The target is a bacterial DUF433 domain-containing protein: MIEKSYVEKREGGYWVADSRVSLDSIVYAFLEGHTAESIQQSFPVLTLEQVYGSITYYLANGESIDAYLQEQQAAFEALKDKLRRRHPQMAQRMAEIKQQRQAAQA

The starting design is a 90-residue minibinder: SMLTKAELTAILELLYAMAESPPSLIRDVVKALKALLAILKQYPQDDPEIKWLVNSTEDLIKIGEEYLAERKEEFERWLSGEGGPNRRNQ

Here is the predicted structure of the unmutated complex.
């Protein structure tokens, strides 16, 4: 009997094993109500086994992973704020692009 | 064939936009910024537009590397139990 590990702890976070896909991405998609099959279609580099394994890992470790995800989100928002302060010209360009996309979708 | 300054600017703006994407892309964005920097160093360094592109690219690399280093340190603390899954009277 061979036991598999579906989640790797490396490079500052949790990752789907044998991939460059963050566990964060899989968990957020799952919490939005997507099925494992739908998630796999969004991440075609992964097998369905890898997707189910990652979801199972989350379900078994939910409180710990939820706390981790909250901290990662806070750190990323701080990064985005720093980028906007240091590069206001590029930040203005991005705001214009976002407004153009919203107007096109309206 | 060499890229125009307008094309170099567009590439930098695209890489900045990718830095506002999911955090999992930041490592790839830093790698791409380093490649852009290497290209920019082949241009006349006394050109003000090239200077601006070089300085901006270098600063984005620094910001990205500091973020990645901070995430690695925080995650190692997380795994050791200082706010992580094994927190118990530590």
């Amino acid at each position: 009997m061979i036991e598999k590990s579906y989640v790797e702890k490396r490079e500052g976070g949790y990752w789907v094993a044998d991939s460059r896909v963050s566990l964060d991405s899989i968990v957020y998609a799952f919490l939005e109500g997507h099925t494992a099959e739908s998630i796999q279609q969004s991440f075609p580099v992964l097998t369905l086994e890898q997707v189910y394994g990652s979801i199972t890992y989350y379900l078994a470790n939910g409180e710990s992973i939820d706390a981790y995800l909250q901290e990662q989100q806070a750190a990323f928002e701080a990064l985005k704020d720093k980028l906007r302060r240091r590069h206001p010209q590029m930040a203005q360009r991005m705001a214009e692009i976002k407004q153009q996309r919203q107007a096109a979708q309206a | 064939s060499m890229l125009t300054k307008a094309e170099l600017t567009a590439i930098l703006e695209l890489l900045y936009a990718m830095a506002e994407s999911p955090p999992s892309l930041i490592r790839d964005v830093v790698k791409a910024l380093k490649a852009l920097l290497a290209i920019l160093k082949q241009y006349p360094q006394d050109d003000p537009e090239i200077k601006w592109l070089v300085n901006s690219t270098e600063d984005l690399i620094k910001i990205g590397e500091e973020y990645l280093a901070e995430r690695k340190e925080e995650f190692e603390r997380w795994l050791s139990g200082e706010g992580g899954p094994n927190r118990r009277n530590q």

The site centres on a helical stretch of the target, where nonpolar Phe76, Leu79, Leu83, Met90 and Met94 lie among charged residues such as Glu71, Lys82, Arg86 and Arg93. It extends to the strands and turn from the target's Lys9 to Trp15. The binder meets this surface with three helices.

All structures and outcomes here are computed by a structure prediction model, and real binding may differ. Each design is compared with the template, the best design up to that point, which is initially the starting sequence.

## Design 1

With E20Y+W52N+I63D+R71L, predicted affinity falls sharply. The binder's Asp63 puts a charge against the target's nonpolar Leu83. It pairs with the target's Arg86 and His87, but the binder's Asp59 loses its polar bonds to those same residues. Binder Leu71 also gives up arginine's salt bridge to target Glu71. Either change could be costly, though four simultaneous edits leave the cause open.

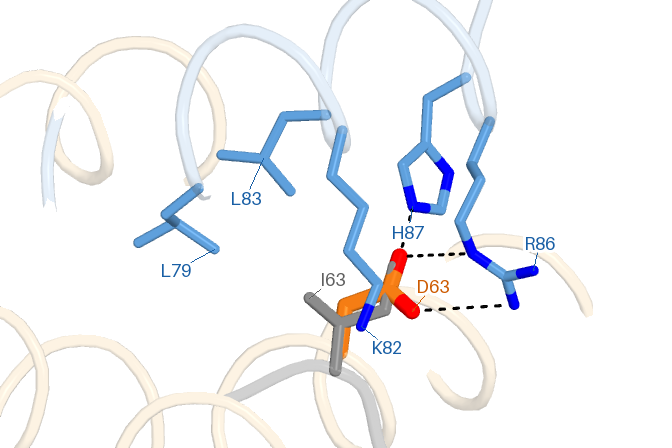
I63D beside target Leu79, Lys82, Leu83, Arg86 and His87, with the old side chain gray, the new one orange and target residues blue. Dashes in these pictures mark polar contacts in a single prediction; only those that persist from model to model count as bonds in the text.

## Design 2

Y67N is predicted to bind much more weakly. In the binder's third helix, Tyr67 lies across the target's Ala75, Phe76 and Leu79, whereas asparagine reaches only Leu79. The binder's Ile26 also loses its packing on this patch. A small polar amide probably covers such a nonpolar surface poorly.

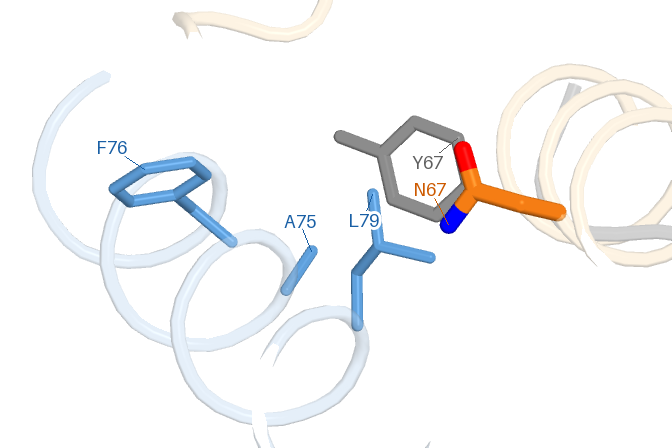
Y67N with target Ala75, Phe76 and Leu79.

## Design 3

Y67F+F75Y brings a large fall in predicted affinity. The model cannot place the binder reliably, so there are no new contacts to read. One edit removes a hydroxyl from the ring over the target's Phe76, and the other adds one to the ring against its Gly12 and Gly13. This pair alone cannot tell us which matters.

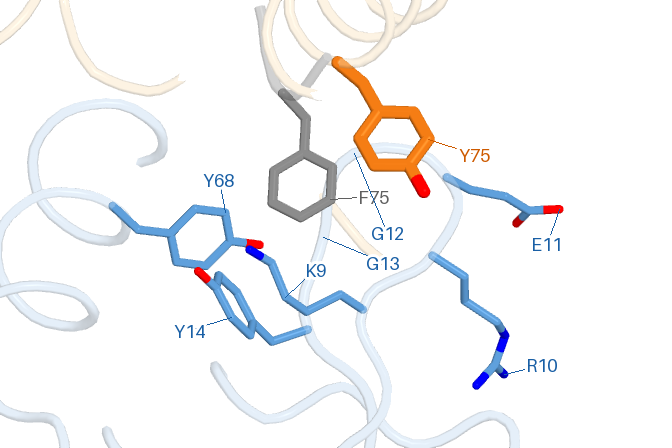
F75Y with target Lys9 through Tyr14, and Tyr68.

## Design 4

For W52Q+R71N, predicted binding is far weaker, and the docking is again uncertain. In the template, binder Trp52 only grazes target Gln89, while binder Arg71 bonds to target Glu71 and Gln72. Shortening and neutralizing the arginine is the likelier culprit, although the tryptophan could matter to the binder's own fold.

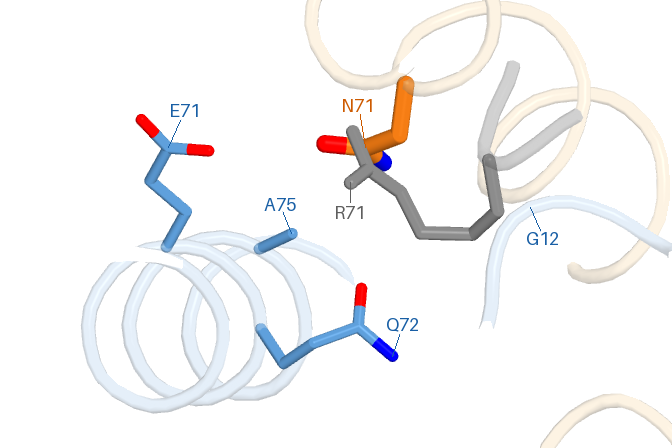
R71N with target Gly12, Glu71, Gln72 and Ala75.

## Design 5

L60M is predicted to bind more tightly. Both leucine and methionine at this third-helix position pack against the target's His87, and the binder's Trp52 now reaches target Met90. The flexible methionine may fit more comfortably, but the contacts do not clearly explain the gain. This design becomes the template.

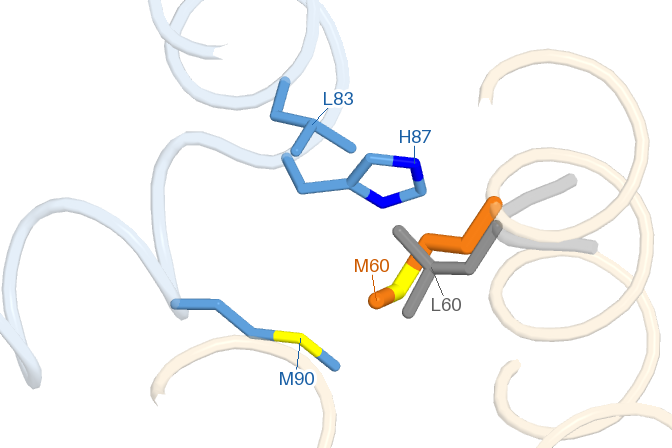
L60M with target Leu83, His87 and Met90.

## Design 6

Predicted affinity drops steeply with R71H. Histidine keeps a hydrogen bond to the target's Gln72 and adds one to the backbone of its Gly12, but leaves its Ala75. The binder's Tyr67 also loses contact with target Phe76. An added hydrogen bond does not guarantee a gain, and arginine's reach and charge may matter more here.

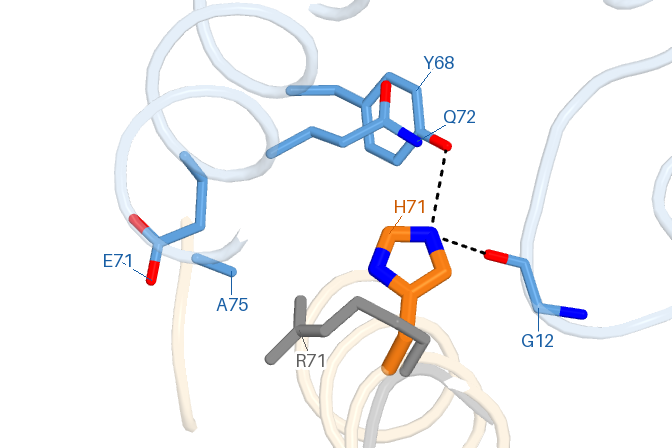
R71H with target Gly12, Tyr68, Glu71, Gln72 and Ala75.

## Design 7

Y67W leaves predicted affinity about the same. Tryptophan covers the target's Ala75, Phe76 and Leu79 just as tyrosine does, and adds a hydrogen bond to the Ala75 backbone. Set beside the asparagine result, this suggests that broad aromatic coverage is what counts. The template keeps Tyr67.

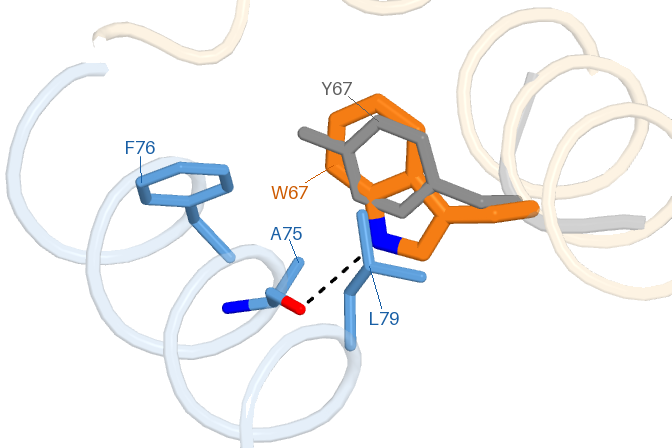
Y67W with target Ala75, Phe76 and Leu79.

## Design 8

Y16S+E66L is predicted to bind far more weakly, and no dependable binding arrangement emerges. Tyr16, in the binder's first helix, normally nestles among the target's Leu83, Met90, Ala91 and Met94, a space serine is too small to fill. Binder Leu66 cannot replace glutamate's salt bridge to target Lys82. Either loss, or both, could be responsible.

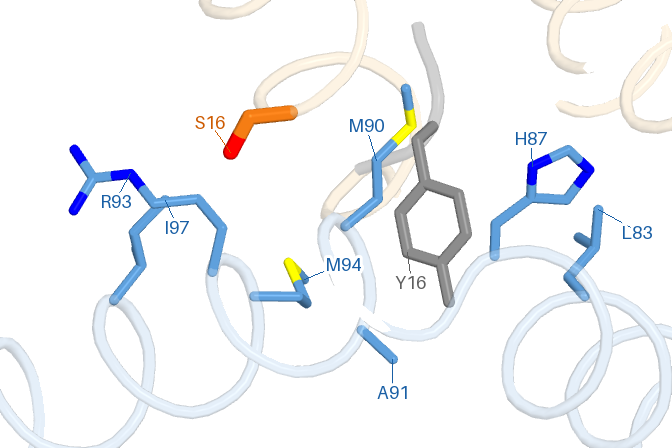
Y16S laid onto the template's pose, with target Leu83, His87, Met90, Ala91 and Met94.

## Design 9

F75Y on its own lowers predicted affinity greatly. The binder's Phe75 fits against the target's Lys9, Gly12, Gly13, Tyr14 and Tyr68, but with tyrosine the model finds no reliable placement. The hydroxyl may crowd this snug site or be buried without a partner. This edit could account for design 3, so the effect of Y67F remains unknown.

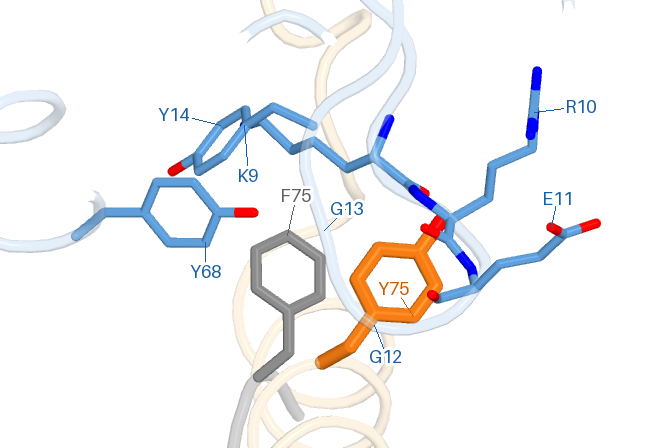
F75Y laid onto the template's pose, with target Lys9 through Tyr14, and Tyr68.

## Design 10

With E20L+W78F, predicted affinity rises. Binder Leu20 still packs on the target's Lys80 but gives up a salt bridge to its Arg84. Binder Phe78 trades tryptophan's hydrogen bond to target Tyr14 for packing against Tyr14 and Ser64, while staying on Tyr68. Nonpolar fit may outweigh these polar bonds, though neither edit is tested alone. Both enter the template.

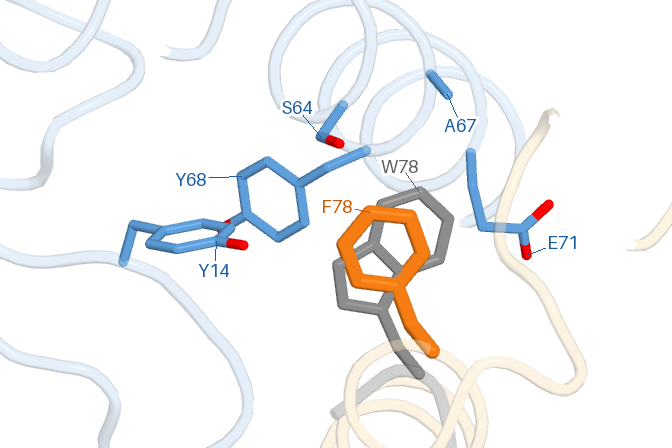
W78F with target Tyr14, Ser64, Ala67, Tyr68 and Glu71.

## Design 11

Y16F makes little difference to predicted binding. Phenylalanine retains the packing on the target's Leu83, Met90, Ala91 and Met94, and also touches its Arg84 and His87. The ring appears to do the work, with the hydroxyl dispensable. The template is unchanged.

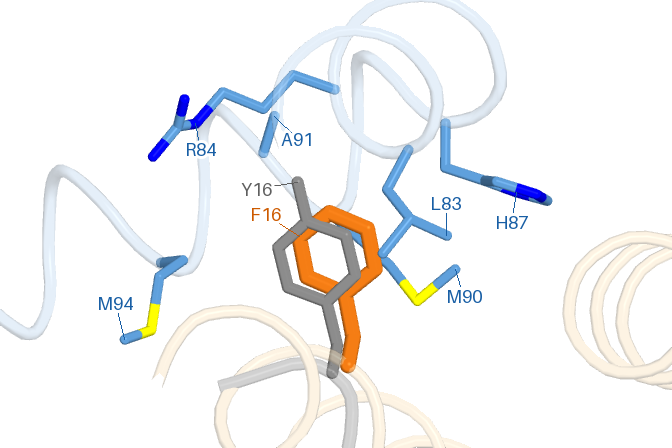
Y16F with target Leu83, Arg84, His87, Met90, Ala91 and Met94.

## Design 12

After A17F+S21T+P22K+S24G, predicted affinity holds roughly steady. Binder Phe17 gains packing on the target's Met94, while Gly24 loses serine's contact with target Trp15. Binder positions 21 and 22 only brush target Phe76, before and after. Gains and losses may cancel, or these positions may matter little. None of the edits is kept.

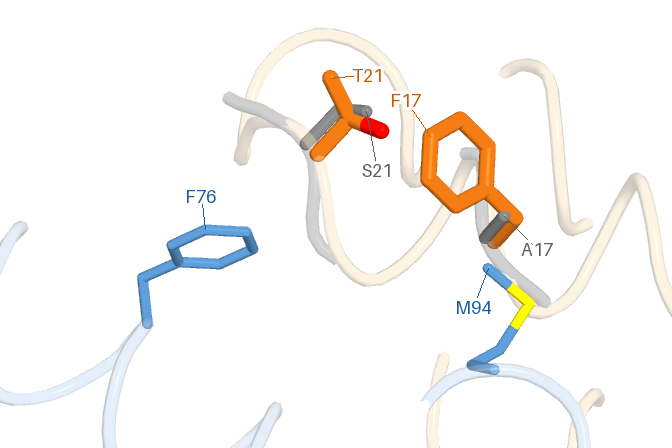
A17F and S21T with target Phe76 and Met94.

## Design 13

L20A+R71E is predicted to bind much more weakly. The binder's new glutamate loses arginine's salt bridge to target Glu71 and hydrogen bond to target Gln72, and hardly meets the surface. Repulsion from the target's Glu11 and Glu71 is a plausible cause. Binder Ala20 still touches target Lys80, but its smaller size may also contribute.

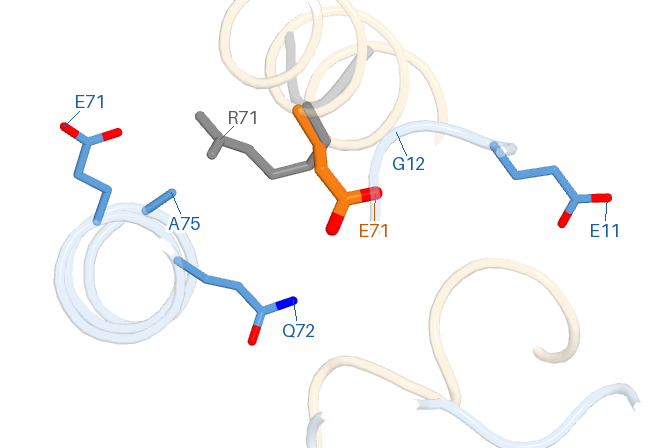
R71E with target Glu11, Gly12, Glu71, Gln72 and Ala75.

## Design 14

Predicted affinity falls with E13P+K72A. Proline removes the binder's salt bridge to target Arg93, and binder Leu12, Tyr16 and Leu20 each lose a packing partner. Because proline lacks a backbone NH, it may distort the first helix. Binder position 72 only skims target Gly12 either way, making it the less likely cause.

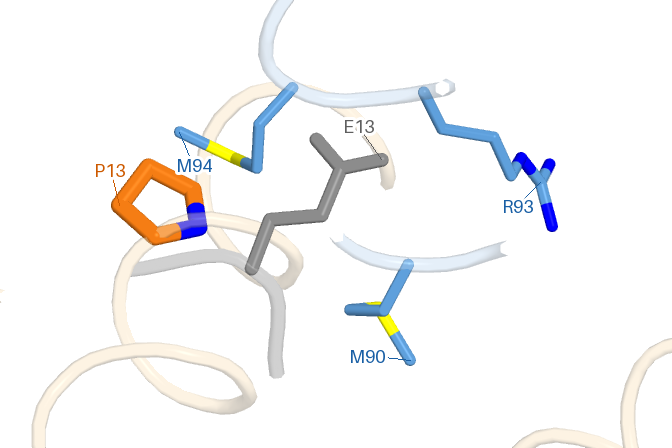
E13P with target Met90, Arg93 and Met94.

## Design 15

Y16F+W52Y+M60I+P85R yields no clear change in predicted affinity. Binder Phe16 occupies its usual pocket, and Ile60 packs on the target's Leu83 as well as His87. Binder Tyr52 holds the target's Gln89 and Met90 more loosely than tryptophan does, and Arg85 finds no lasting partner. The nonpolar swaps seem tolerated together, but the template stays as it is.

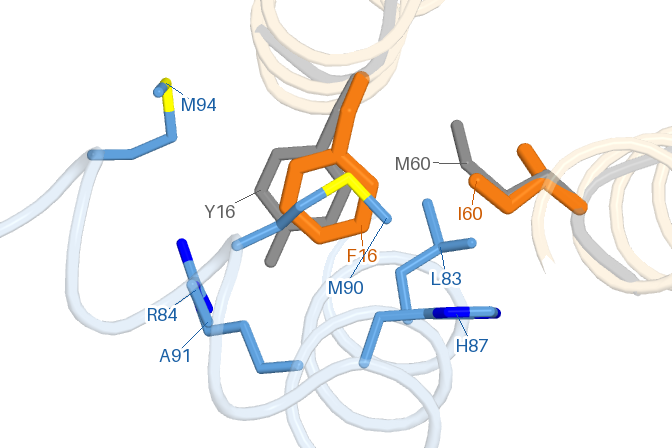
Y16F and M60I with target Leu83, Arg84, His87, Met90, Ala91 and Met94.

## Design 16

Y16F+P22M+P23W+E74R is predicted to bind more tightly. At the start of the binder's second helix, Pro23 touches only target Phe76. Tryptophan there also spreads over the target's Trp15, Ser22 and Asp24, hydrogen bonding to Asp24. Binder Arg74 replaces a negative charge beside target Glu71 with a positive one, while binder Arg71 shifts from Glu71 toward the target's Gly12 backbone.

Met22 makes little contact and Y16F is neutral alone, so the added surface and the relieved repulsion are the likeliest explanations, though they cannot be separated. All four edits join the template.

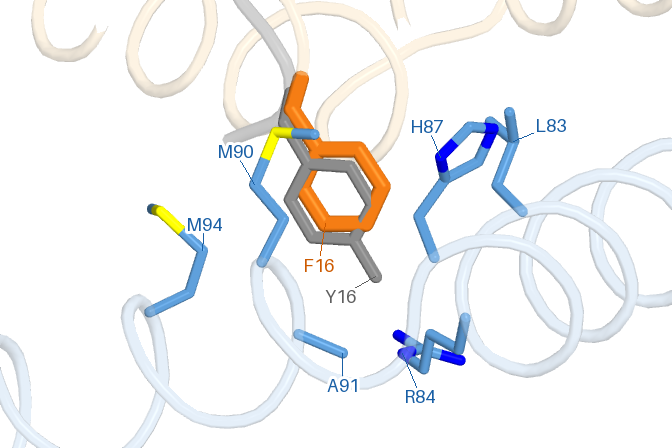
Y16F with target Leu83, Arg84, His87, Met90, Ala91 and Met94.

## Design 17

With E13Q, predicted binding is essentially unchanged. Glutamine gives up the salt bridge to target Arg93 but still packs against it, and hydrogen bonds to the backbone of target Met90. The charge thus seems optional, which favors helix distortion as the explanation for design 14. Glu13 stays in the template.

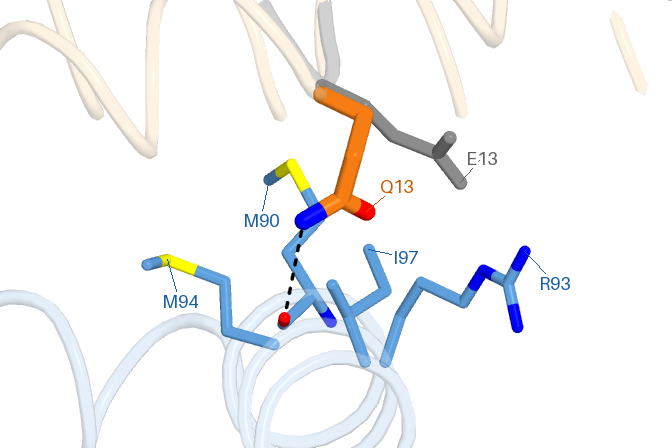
E13Q with target Met90, Arg93, Met94 and Ile97.

## Design 18

M22P+W23P+M60L+R71Q lowers predicted affinity. Three of these edits restore starting residues, and binder Pro23 once more touches only target Phe76. Binder Gln71 keeps its packing on target Gly12 but loses arginine's hydrogen bonds to that backbone and to target Tyr68. The fall fits the earlier results, without showing each edit's share.

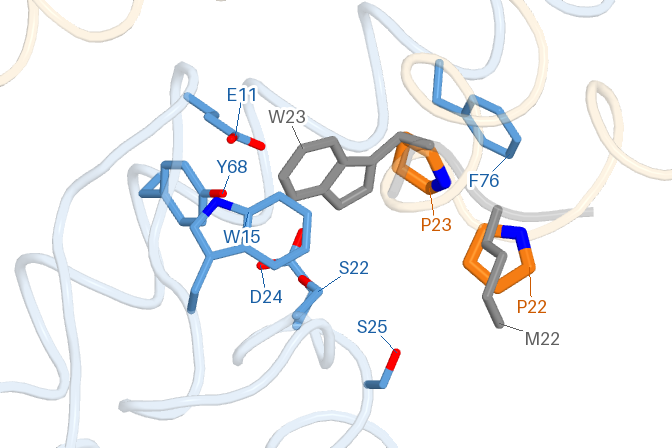
W23P and M22P with target Glu11, Trp15, Ser22, Asp24, Ser25, Tyr68 and Phe76.

## Design 19

K72L has no appreciable effect on predicted affinity. Lysine and leucine alike make only glancing contact with the target's Gly12, so an added nonpolar side chain probably has little to bury itself against. The template retains Lys72.

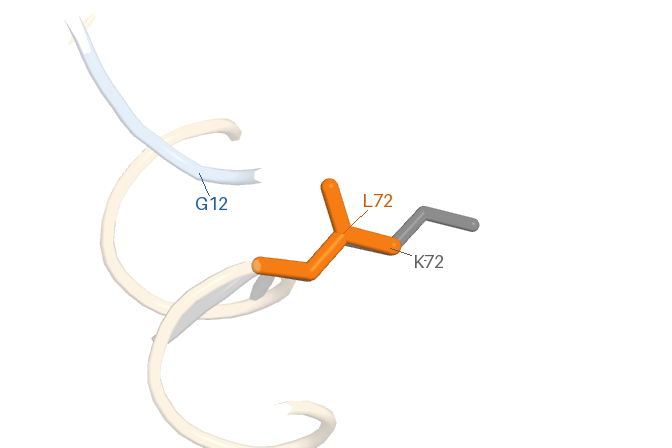
K72L with target Gly12.

## What the target wants

The best design overall is design 16, which carries Y16F+E20L+P22M+P23W+L60M+E74R+W78F relative to the start. It is predicted to bind far more tightly than the starting design, with a confidently modelled interface.

Its sequence is: SMLTKAELTAILELLFAMALSMWSLIRDVVKALKALLAILKQYPQDDPEIKWLVNSTEDMIKIGEEYLAERKERFERFLSGEGGPNRRNQ

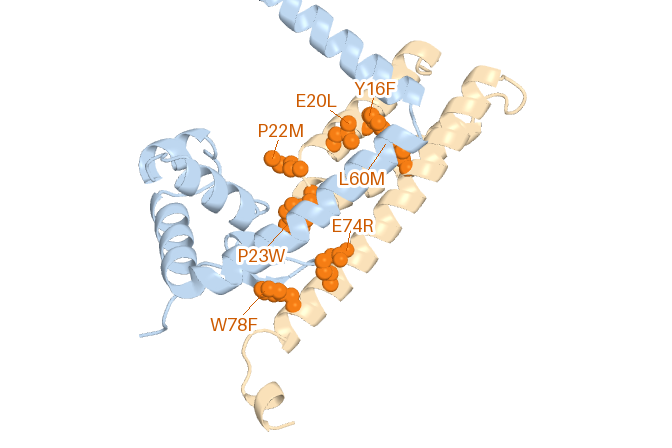
The final complex, with the target pale blue, the binder pale orange and side chains that differ from the start as orange spheres.

The predictions favor a spread of aromatic anchors on the binder. Position 16 takes phenylalanine or tyrosine against the target's Leu83, Met90 and Met94. Position 67 takes tyrosine or tryptophan over the target's Phe76 and Leu79, and position 75 prefers phenylalanine beside the target's glycine turn. Methionine is favored over leucine at 60, against target His87. Binder Leu20, Trp23 and Phe78 are also supported, though only as parts of combined edits.

Near the target's Glu71 and Gln72, the predictions favor positive side chains. Every design that replaces binder Arg71 has weaker predicted binding, and Arg74 belongs to an improved combination. Binder Asp59 and Glu66 complement the target's Arg86 and Lys82, with nonpolar Ile63 between them, although none of the three is tested alone.

The predictions argue against a hydroxyl on the ring at binder position 75, a small polar residue at 67, and a shorter or acidic one at 71. Less directly, they also disfavor serine at 16, aspartate at 63 and proline within the first helix at 13.